Residue replacements in a nanobody against a Methanothrix OB-fold protein

The target was an OB-fold nucleic acid binding domain protein from unclassified Methanothrix.

Target sequence, possibly a single domain of the protein: MRNIGYEGKMVVIEGIIETECPSGCWFIVNDDTGSIYVDILPSNFVIPQKRGEDAKVYGEVVIKDGDPMIIGKMVKISGEIYQ

Starting nanobody, numbered sequentially rather than by an antibody scheme: EVQLQESGGGLVQAGGSLRLSCAASGRTSSIFSMGWFRQAPGKEREFVAEIILKYNRPYYADSVKGRFTISRDNAKNTVYLQMNSLKPEDTAVYYCAARGLGSSPYSYWGQGTQVTVSS

Folding the sequences together gives this model.
């Protein structure tokens, strides 16, 4: 995802779950503009294995060495909310 | 086109420690994460730990949290698994694994290294 925002900005992003950690604590969301790494471990929840499904992610933009990522605060998949 | 080379397995007493290493070679710029899986006889292969290389961000299975630490060498695509407070139930073949962005779950695997924890 191109130009996701600045450090500390709260955003909602939407895309396809492309890659997912085995324990459900991080994943990659892909849309037509690119991919972004979403880390949900700091928020103390996990998601089930949902690779290929649409997700809506609410979270905080973090910039690490010039590379953006999202700390996920809430994830919605197929009507289910994880937080 | 990525090759993974494990080292450091062996026999150790319960309560002891081992350090596993995995060196990646080949087209290493395509690797997003590296990690470890293990498989005990008669059991399915299970996730142990991984590290997201770009973000230096580790993740652990619940069964090893607090005992195992994954880390990387910043200068090379080499990862380490420091295993402390080992238990007989940690006995398994440990496999290094790696994957890139957009690929299937873990596309590259090492040959495995045996870790045996005696009681």
């Amino acid at each position: 995802m191109r130009n996701i925002g600045y450090e500390g900005k709260m955003v909602v992003i939407e895309g396809i779950i492309e890659t997912e950690c085995p324990s459900g604590c991080w994943f990659i969301v892909n849309d037509d503009t690119g991919s972004i790494y979403v880390d949900i471990l700091p928020s103390n929840f996990v998601i089930p294995q949902k690779r290929g499904e649409d997700a809506k992610v609410y979270g905080e933009v973090v910039i690490k060495d010039g590379d953006p990522m999202i700390i996920g605060k809430m994830v919605k998949i197929s009507g289910e909310i994880y937080q | 086109e990525v090759q993974l080379q494990e080292s450091g397995g062996g026999l150790v007493q319960a309560g002891g420690s081992l350090r596993l290493s995995c060196a990646a070679s080949g087209r290493t710029s395509s690797i997003f994460s590296m990690g470890w899986f293990r498989q005990a006889p008669g059991k399915e292969r299970e996730f142990v730990a991984e590290i997201i290389l770009k973000y230096n961000r580790p993740y652990y299975a619940d069964s090893v949290k607090g005992r195992f630490t994954i880390s990387r060498d910043n200068a090379k695509n080499t990862v380490y698994l420091q295993m402390n407070s080992l238990k007989p139930e940690d006995t398994a073949v440990y496999y290094c694994a790696a994957r890139g962005l957009g690929s299937s779950p873990y596309s590259y695997w090492g040959q495995g290294t045996q870790v045996t924890v005696s009681s």

All structures and effects on binding described here were computed predictions, and none was measured.

The first variant changed the binder's phenylalanine 32 to methionine in CDR1 and arginine 57 to histidine in CDR2. Phe32 had rested against the target's Trp26, Ile28 and Tyr37, and Arg57 had formed a salt bridge with its Asp39. With these replacements, the binder ended up with far worse predicted binding. It could not be placed reliably on the target. Losing either the aromatic ring or the charge pair could have been responsible, since histidine is mostly neutral.

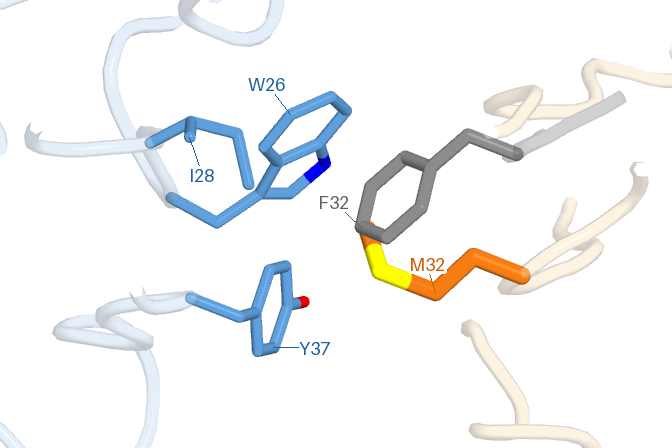
Phenylalanine 32 (gray) to methionine (orange), with the target's Trp26, Ile28 and Tyr37 in blue. Here and below, any dashes link polar atoms that lie close in one sampled model; the discussion ignores those that don't recur across predictions.

The next variant changed glutamate 50 to aspartate in CDR2 and glycine 102 to methionine in CDR3. Glu50 had lain against the target's Trp26 and hydrogen-bonded to it, while Gly102 had grazed its Glu18 and Thr19. Grafting these onto the starting design loosened its predicted grip. No dependable binding arrangement emerged. Aspartate may have been too short to reach the tryptophan, or methionine too bulky for glycine's place.

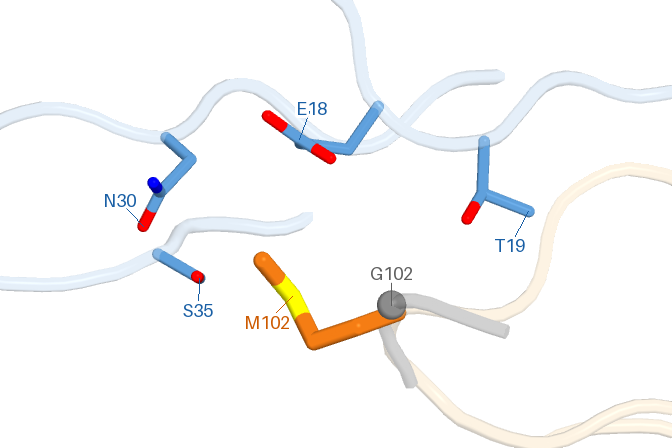
Glycine 102 to methionine, near the target's Glu18, Thr19, Asn30 and Ser35.

Asparagine 56 to histidine in CDR2 came with leucine 101 to tyrosine in CDR3. Asn56 had brushed the target's Lys64, and Leu101 had leaned on its Ile28. Of the starting design and this variant, neither was predicted to be the better binder, so the start was retained. Neither new residue kept a consistent contact, suggesting that the old ones had contributed little. Elsewhere, binder Arg57 gained packing with the target's Tyr37 and Met69, and binder Tyr55 lost a backbone hydrogen bond to Lys64.

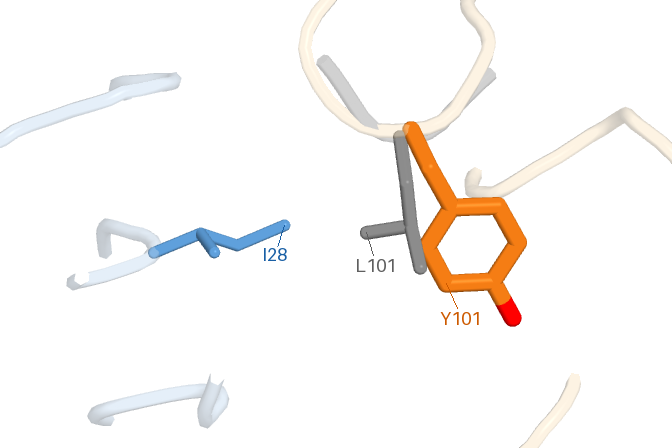
Leucine 101 to tyrosine, beside the target's Ile28.

Arginine 57 to lysine was paired with arginine 99 to phenylalanine in CDR3. Arg57 had bridged to the target's Asp39, while Arg99 had touched its Thr19 and Trp26 and hydrogen-bonded to its Glu20 backbone. For this pair, predicted binding was far lower. The modelled complex was too uncertain to read. Lysine keeps the charge but lacks arginine's flat, forked end, which may have suited the aspartate, although the phenylalanine could also have done harm.

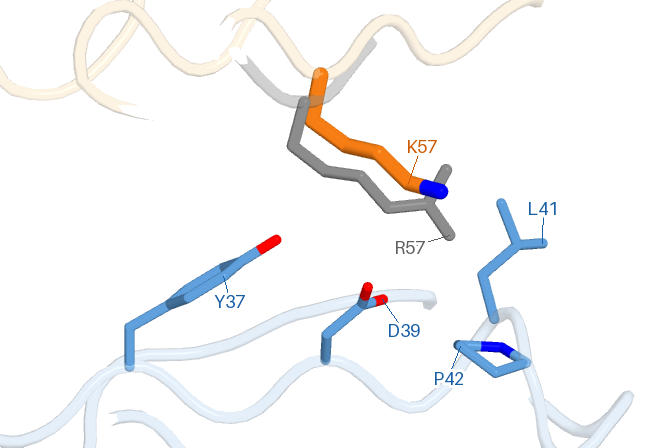
Arginine 57 to lysine, with the target's Tyr37, Asp39, Leu41 and Pro42.

Another variant combined phenylalanine 32 to leucine with serine 104 to asparagine in CDR3. Phe32 had covered the target's Trp26, Ile28 and Tyr37, whereas Ser104 had only just reached its Arg51. This variant was predicted to bind far worse than the start. It found no convincing position on the target. Methionine and leucine had now both appeared in failures, hinting that position 32 needed a ring as well as hydrophobicity.

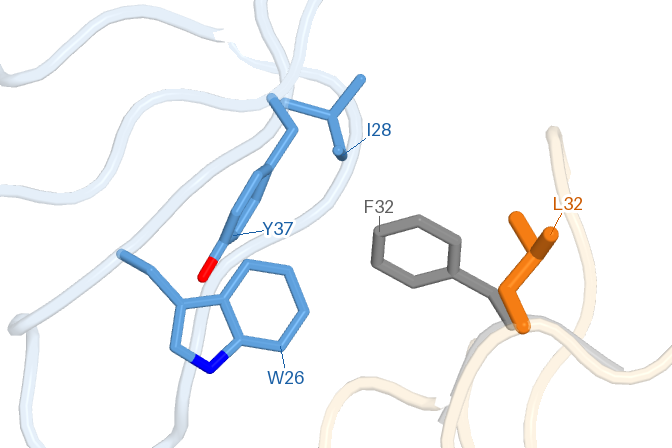
Phenylalanine 32 to leucine, overlaid on the earlier design's pose, with the target's Trp26, Ile28 and Tyr37.

Within CDR2, isoleucine 52 to valine came with asparagine 56 to glutamate. Ile52 had sat against the target's Trp26 and Tyr37, and Asn56 at the edge of its Lys64. The binder ended up binding better in the prediction, and this became the best design so far. Val52 kept both aromatic partners, and Glu56 still only skimmed Lys64. Binder Arg57 settled against the target's Tyr37, Asp39 and Met69, while binder Tyr55 lost its backbone hydrogen bond to Lys64 and binder Arg99 lost packing. The smaller valine may have let the loop sit closer, or glutamate may have attracted the lysine.

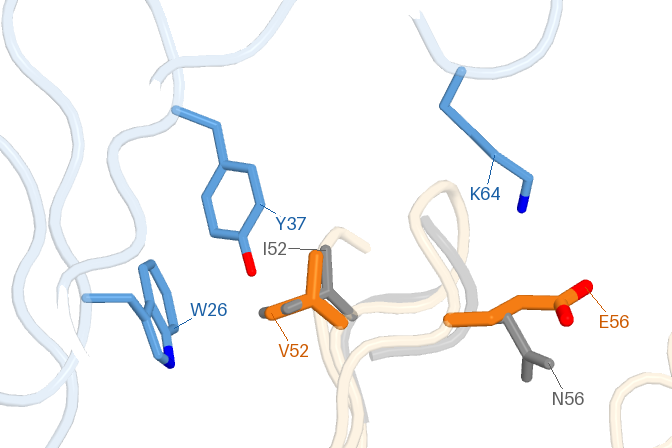
Isoleucine 52 to valine and asparagine 56 to glutamate, with the target's Trp26, Tyr37 and Lys64.

That design then received glutamate 50 to tryptophan and glutamate 56 to alanine. Glu50 had hydrogen-bonded to the target's Trp26, and Glu56 had scarcely met its Lys64. Grafting these onto the best design so far greatly loosened its modelled grip. No trustworthy complex resulted. Tryptophan is much larger than glutamate and cannot accept the same hydrogen bond, making position 50 the likelier cause.

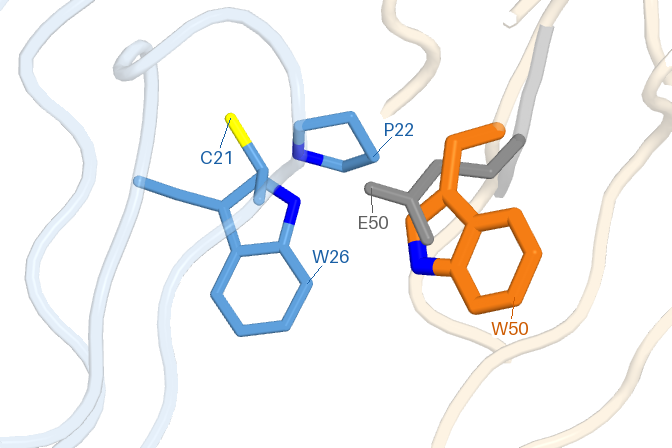
Glutamate 50 to tryptophan, overlaid on the earlier design's pose, with the target's Cys21, Pro22 and Trp26.

Next came proline 58 to leucine and tyrosine 59 to glutamate in CDR2. Pro58 had grazed the target's Leu41. Tyr59 had nestled among the target's Cys25, Trp26, Asp39 and Leu41, hydrogen-bonding to its Tyr37 and Asp39. Of the two designs, the better predicted binder was by far the best design so far. Leu58 made no lasting contact, and Glu59 only hydrogen-bonded to the target's Ser23. Binder Glu50 lost Trp26 and binder Val52 lost Tyr37, while binder Arg57 picked up Trp26 and Leu41. Removing the ring and putting an acid near Asp39 probably shifted the interface.

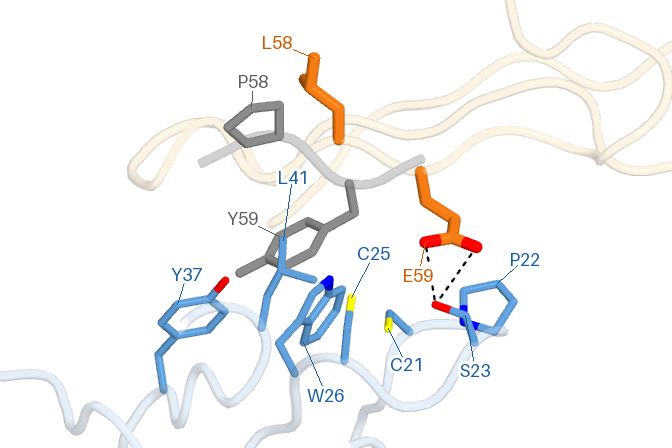
Proline 58 to leucine and tyrosine 59 to glutamate, with the target's Ser23, Cys25, Trp26, Tyr37 and Leu41.

Tyrosine 55 to phenylalanine in CDR2 was tried with leucine 101 to arginine. Tyr55 had lain against the target's Tyr37, Lys64, Asp67, Pro68 and Met69, hydrogen-bonding to the Pro68 backbone, and Leu101 had touched its Ile28. For these replacements, predicted binding was higher, and both were carried forward. Phe55 kept the same neighbours without the hydrogen bond, so the hydroxyl seemed dispensable. Arg101 retained Ile28 and added hydrogen bonds to the target's Thr19 and Ser35, while binder Ser104 moved against its Arg51. Either replacement could have supplied the gain.

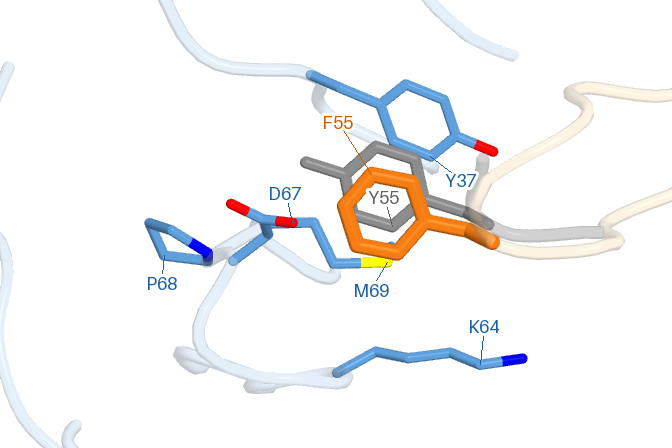
Tyrosine 55 to phenylalanine, among the target's Tyr37, Lys64, Asp67, Pro68 and Met69.

The following variant changed tyrosine 59 to serine and arginine 101 to serine. Tyr59 had filled the site around the target's Trp26, Tyr37 and Asp39, and Arg101 had engaged its Thr19, Ile28 and Ser35. The double serine variant was predicted to bind far worse. Its placement was unresolved. Serine retains a hydroxyl, but probably could not carry it as far as tyrosine did, and shortening residue 101 may have added to the loss.

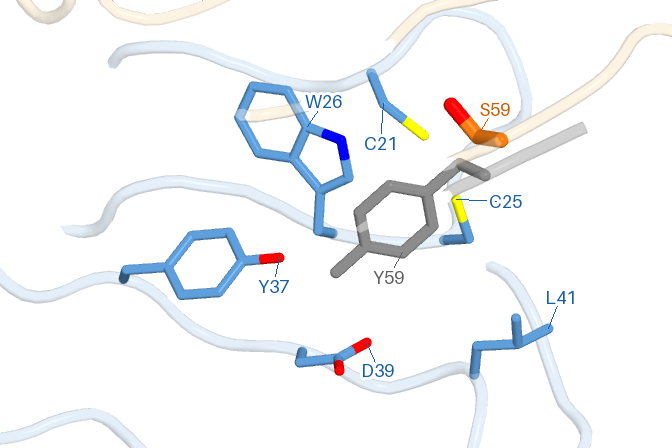
Tyrosine 59 to serine, with the target's Cys25, Trp26, Tyr37, Asp39 and Leu41.

In CDR3, arginine 99 to glycine accompanied tyrosine 106 to proline. In the best design so far, Arg99 had hydrogen-bonded to the target's Glu20 backbone and touched its Trp26, and Tyr106 had rested on its Pro22. The binder ended up with about the same predicted binding, and neither replacement was kept. Neither new residue held on to the target, which suggested that these contacts were expendable.

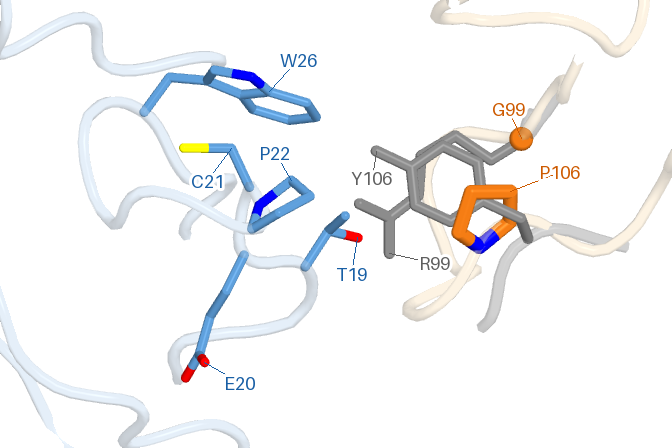
Arginine 99 to glycine and tyrosine 106 to proline, with the target's Glu20, Pro22 and Trp26.

Tyrosine 59 to threonine was combined with serine 103 to arginine in CDR3. Tyr59 had hydrogen-bonded to the target's Tyr37 and Asp39, while Ser103 had lightly touched its Thr19. Adding these to the best design so far sharply weakened its predicted grip. No clear binding mode remained. Threonine probably lacked the reach and flat surface of tyrosine, though the new arginine could have contributed.

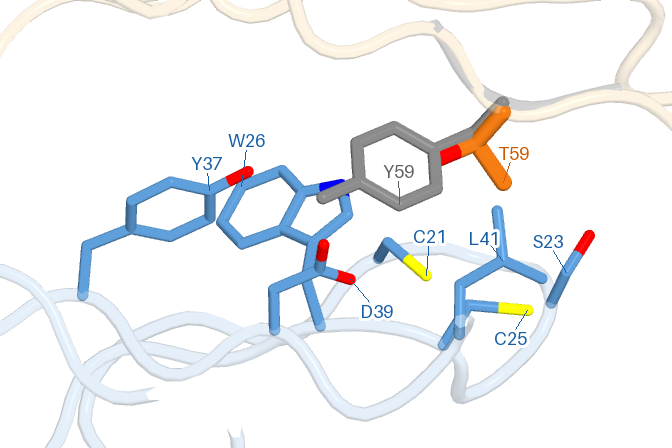
Tyrosine 59 to threonine, overlaid on the earlier design's pose, with the target's Trp26, Tyr37, Asp39 and Leu41.

Another variant returned arginine 101 to leucine and changed serine 104 to proline. Arg101 had contacted the target's Thr19, Ile28 and Ser35, and Ser104 its Arg51. Between this variant and the best design so far, the prediction favored neither, and the latter stayed. Leu101 kept only Ile28 and Pro104 had no regular partner, but binder Arg99 and Ser103 gained hydrogen bonds to Thr19 and Arg51, respectively. Either these compensated, or the hydrogen bonds of Arg101 had been worth little.

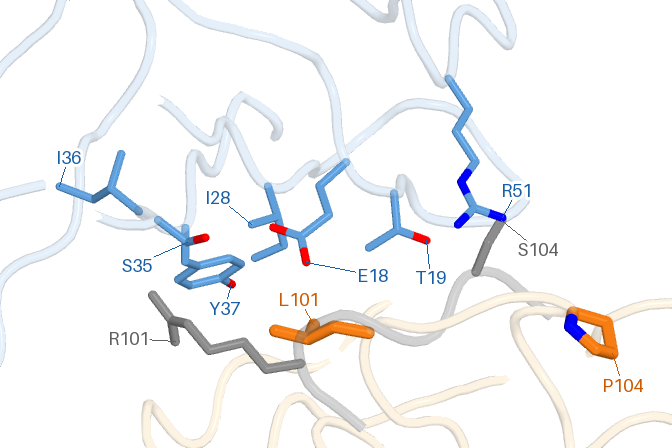
Arginine 101 to leucine and serine 104 to proline, with the target's Thr19, Ile28, Ser35 and Arg51.

Arginine 99 to isoleucine came with serine 104 to tryptophan. Arg99 had reached the target's Glu20 backbone and Trp26, and Ser104 had adjoined its Arg51. For this pair, computed binding was lower. Ile99 kept only Trp26, Trp104 lay against the target's Thr19 and Arg51, and binder Arg101 lost its backbone hydrogen bond to Thr19. Since glycine had been tolerated at 99, awkward bulk in the loop seemed a likelier cause than the missing arginine.

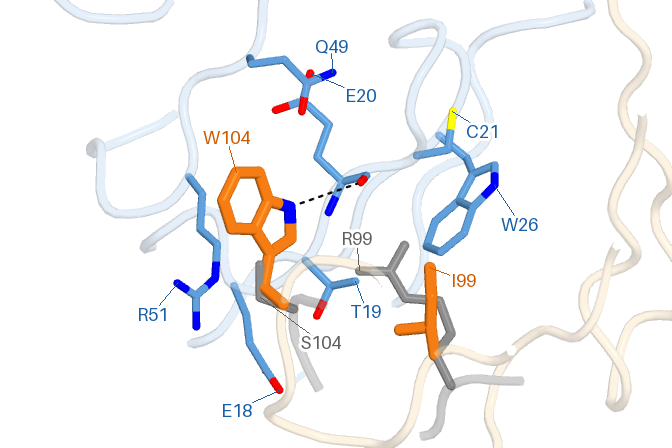
Arginine 99 to isoleucine and serine 104 to tryptophan, with the target's Thr19, Glu20, Trp26 and Arg51.

Glutamate 56 to aspartate was then paired with arginine 99 to glycine. Glu56 had skimmed the target's Lys64, and Arg99 had met its Glu20 and Trp26. This variant was expected to bind about as well, and was not adopted. Neither new residue made a persistent contact, but the binder's framework Phe37 reached the target's Pro22, and binder Lys54 gained a backbone hydrogen bond to Lys64. The Arg99 side chain again appeared optional.

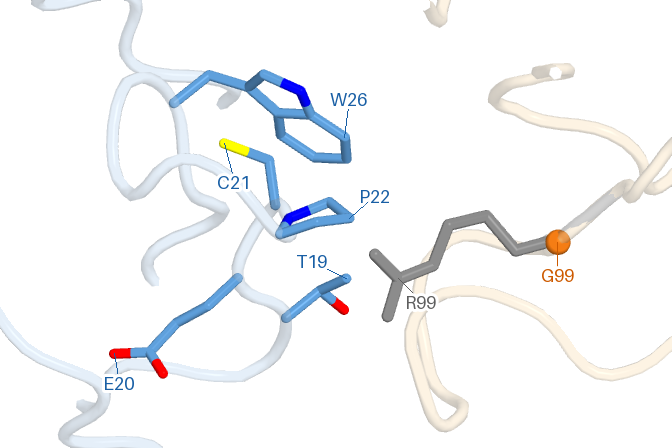
Arginine 99 to glycine, near the target's Thr19, Glu20 and Trp26.

Serine 33 to arginine in CDR1 was tried with glutamate 50 to leucine. Both old residues had faced the target's Trp26, Ser33 marginally and Glu50 through packing and a hydrogen bond. The binder ended up binding far worse in the prediction. Its position on the target was uncertain. Leucine's side chain cannot hydrogen-bond, which fitted a need for glutamate at 50, though arginine might also have crowded the tryptophan.

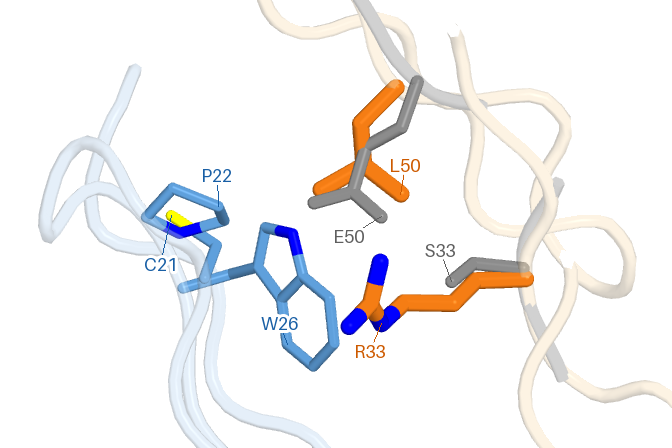
Serine 33 to arginine and glutamate 50 to leucine, overlaid on the earlier design's pose, with the target's Cys21, Pro22 and Trp26.

Phenylalanine 32 to methionine was combined with tyrosine 59 to tryptophan. Phe32 had touched the target's Trp26, Ile28 and Tyr37, and Tyr59 had hydrogen-bonded to its Tyr37 and Asp39. Grafting these onto the best design so far greatly loosened its computed grip. No reliable contacts could be assigned. Tryptophan is aromatic but broader than tyrosine and has no hydroxyl. Methionine 32 had already appeared in a failure, however, so the tryptophan's share remained unclear.

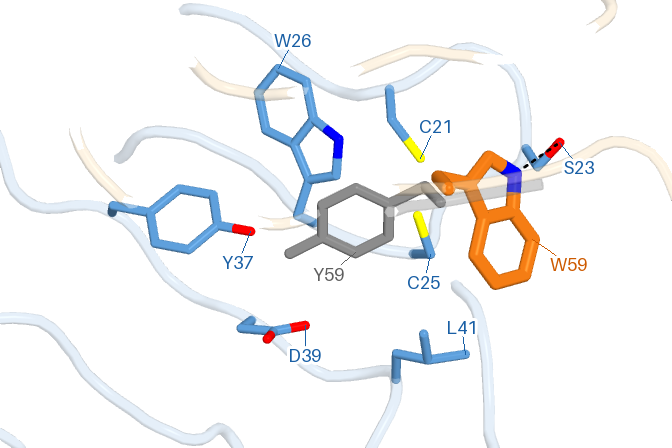
Tyrosine 59 to tryptophan, with the target's Cys25, Trp26, Tyr37, Asp39 and Leu41.

Serine 33 to phenylalanine came with arginine 101 to lysine. Ser33 had brushed the target's Trp26, while Arg101 had leaned on its Ile28 and hydrogen-bonded to its Thr19 and Ser35. For these replacements, predicted binding was higher, and the variant became the best design so far. Phe33 now rested on Trp26, and Lys101 lay along the target's Ile28, Ser35 and Ile36, keeping a hydrogen bond to the Ser35 backbone. Binder Phe32 let go of Trp26 and Ile28, framework Phe47 left the target's Pro22, and binder Lys54 gained a backbone hydrogen bond to the target's Lys64. The new ring may have taken over covering the tryptophan, or the slimmer lysine may have fitted the strand better.

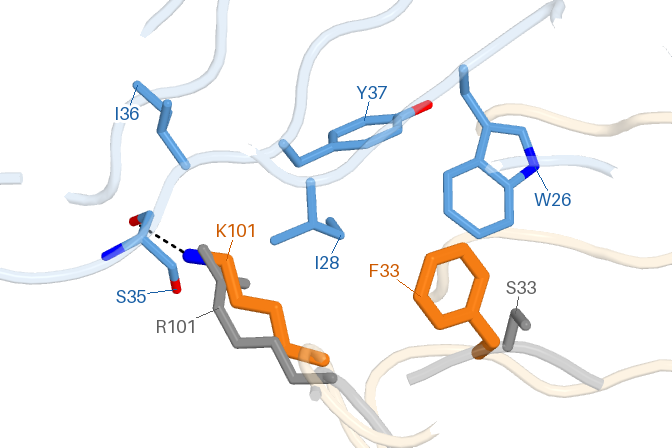
Serine 33 to phenylalanine and arginine 101 to lysine, with the target's Trp26, Ile28, Ser35 and Ile36.

In CDR2, lysine 54 to arginine was paired with phenylalanine 55 to glutamine. Lys54 had contacted the target's Lys64 and formed salt bridges with its Asp65 and Asp67, and Phe55 had sat among its Tyr37, Lys64, Asp67, Pro68 and Met69. This variant was predicted to bind far worse. It had no well-defined place on the target. Arginine preserved the charge, so trading a well-packed ring for a flexible polar chain was the more plausible cause.

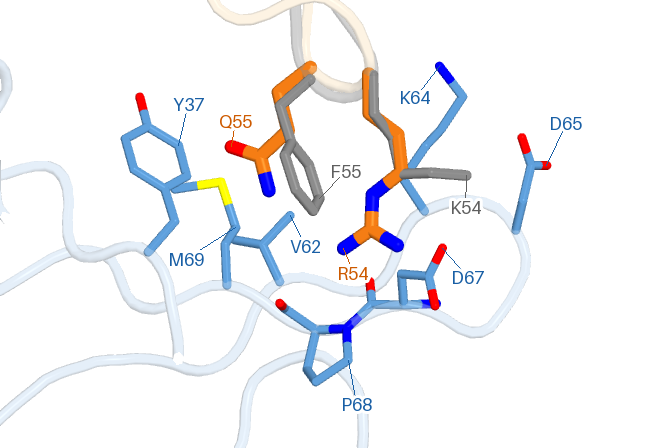
Lysine 54 to arginine and phenylalanine 55 to glutamine, overlaid on the earlier design's pose, with the target's Tyr37, Lys64, Asp65, Asp67 and Met69.

The best design overall carried serine 33 to phenylalanine, isoleucine 52 to valine, tyrosine 55 to phenylalanine, asparagine 56 to glutamate and leucine 101 to lysine. It was predicted to bind far better than the start, through a confidently modelled interface.

Final sequence: EVQLQESGGGLVQAGGSLRLSCAASGRTSSIFFMGWFRQAPGKEREFVAEIVLKFERPYYADSVKGRFTISRDNAKNTVYLQMNSLKPEDTAVYYCAARGKGSSPYSYWGQGTQVTVSS

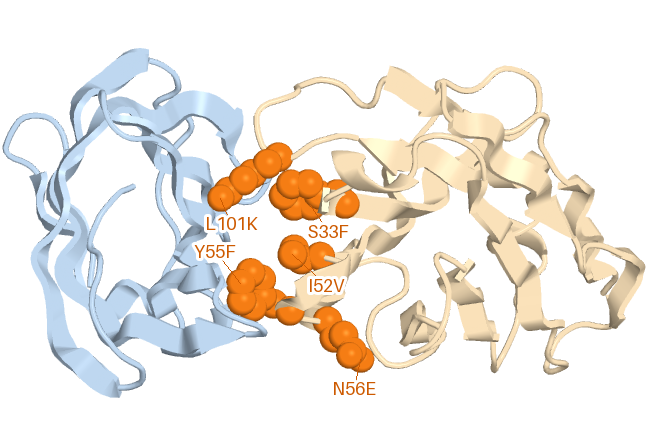
The final complex, with the target pale blue, the binder pale orange and the side chains that differ from the start as orange spheres.

The predictions favored a binder that surrounded the target's Trp26, Tyr37 and Asp39, largely with CDR2. On the binder, that meant glutamate at 50 to hydrogen-bond to Trp26, arginine at 57 to pair with Asp39, and tyrosine at 59 to supply both a ring and a far-reaching hydroxyl. Phenylalanines at 32 and 33 and a compact hydrophobic residue at 52 covered the target's aromatic side chains. Toward the target's stretch from Lys64 to Met69, the favored design had an aromatic ring at 55, with no need for a hydroxyl, and lysine at 54 beside the aspartates.

Binder positions 56 and 101 were more permissive, with glutamate and lysine in the best combination, and position 99 could do without a side chain. Because replacements came in pairs, each of these preferences remained an inference. The predictions argued against removing the rings at 32, 55 or 59, against adding hydrophobic bulk at 99 and 104 together, and against assuming that a similar residue could stand in for Glu50, Arg57 or Tyr59.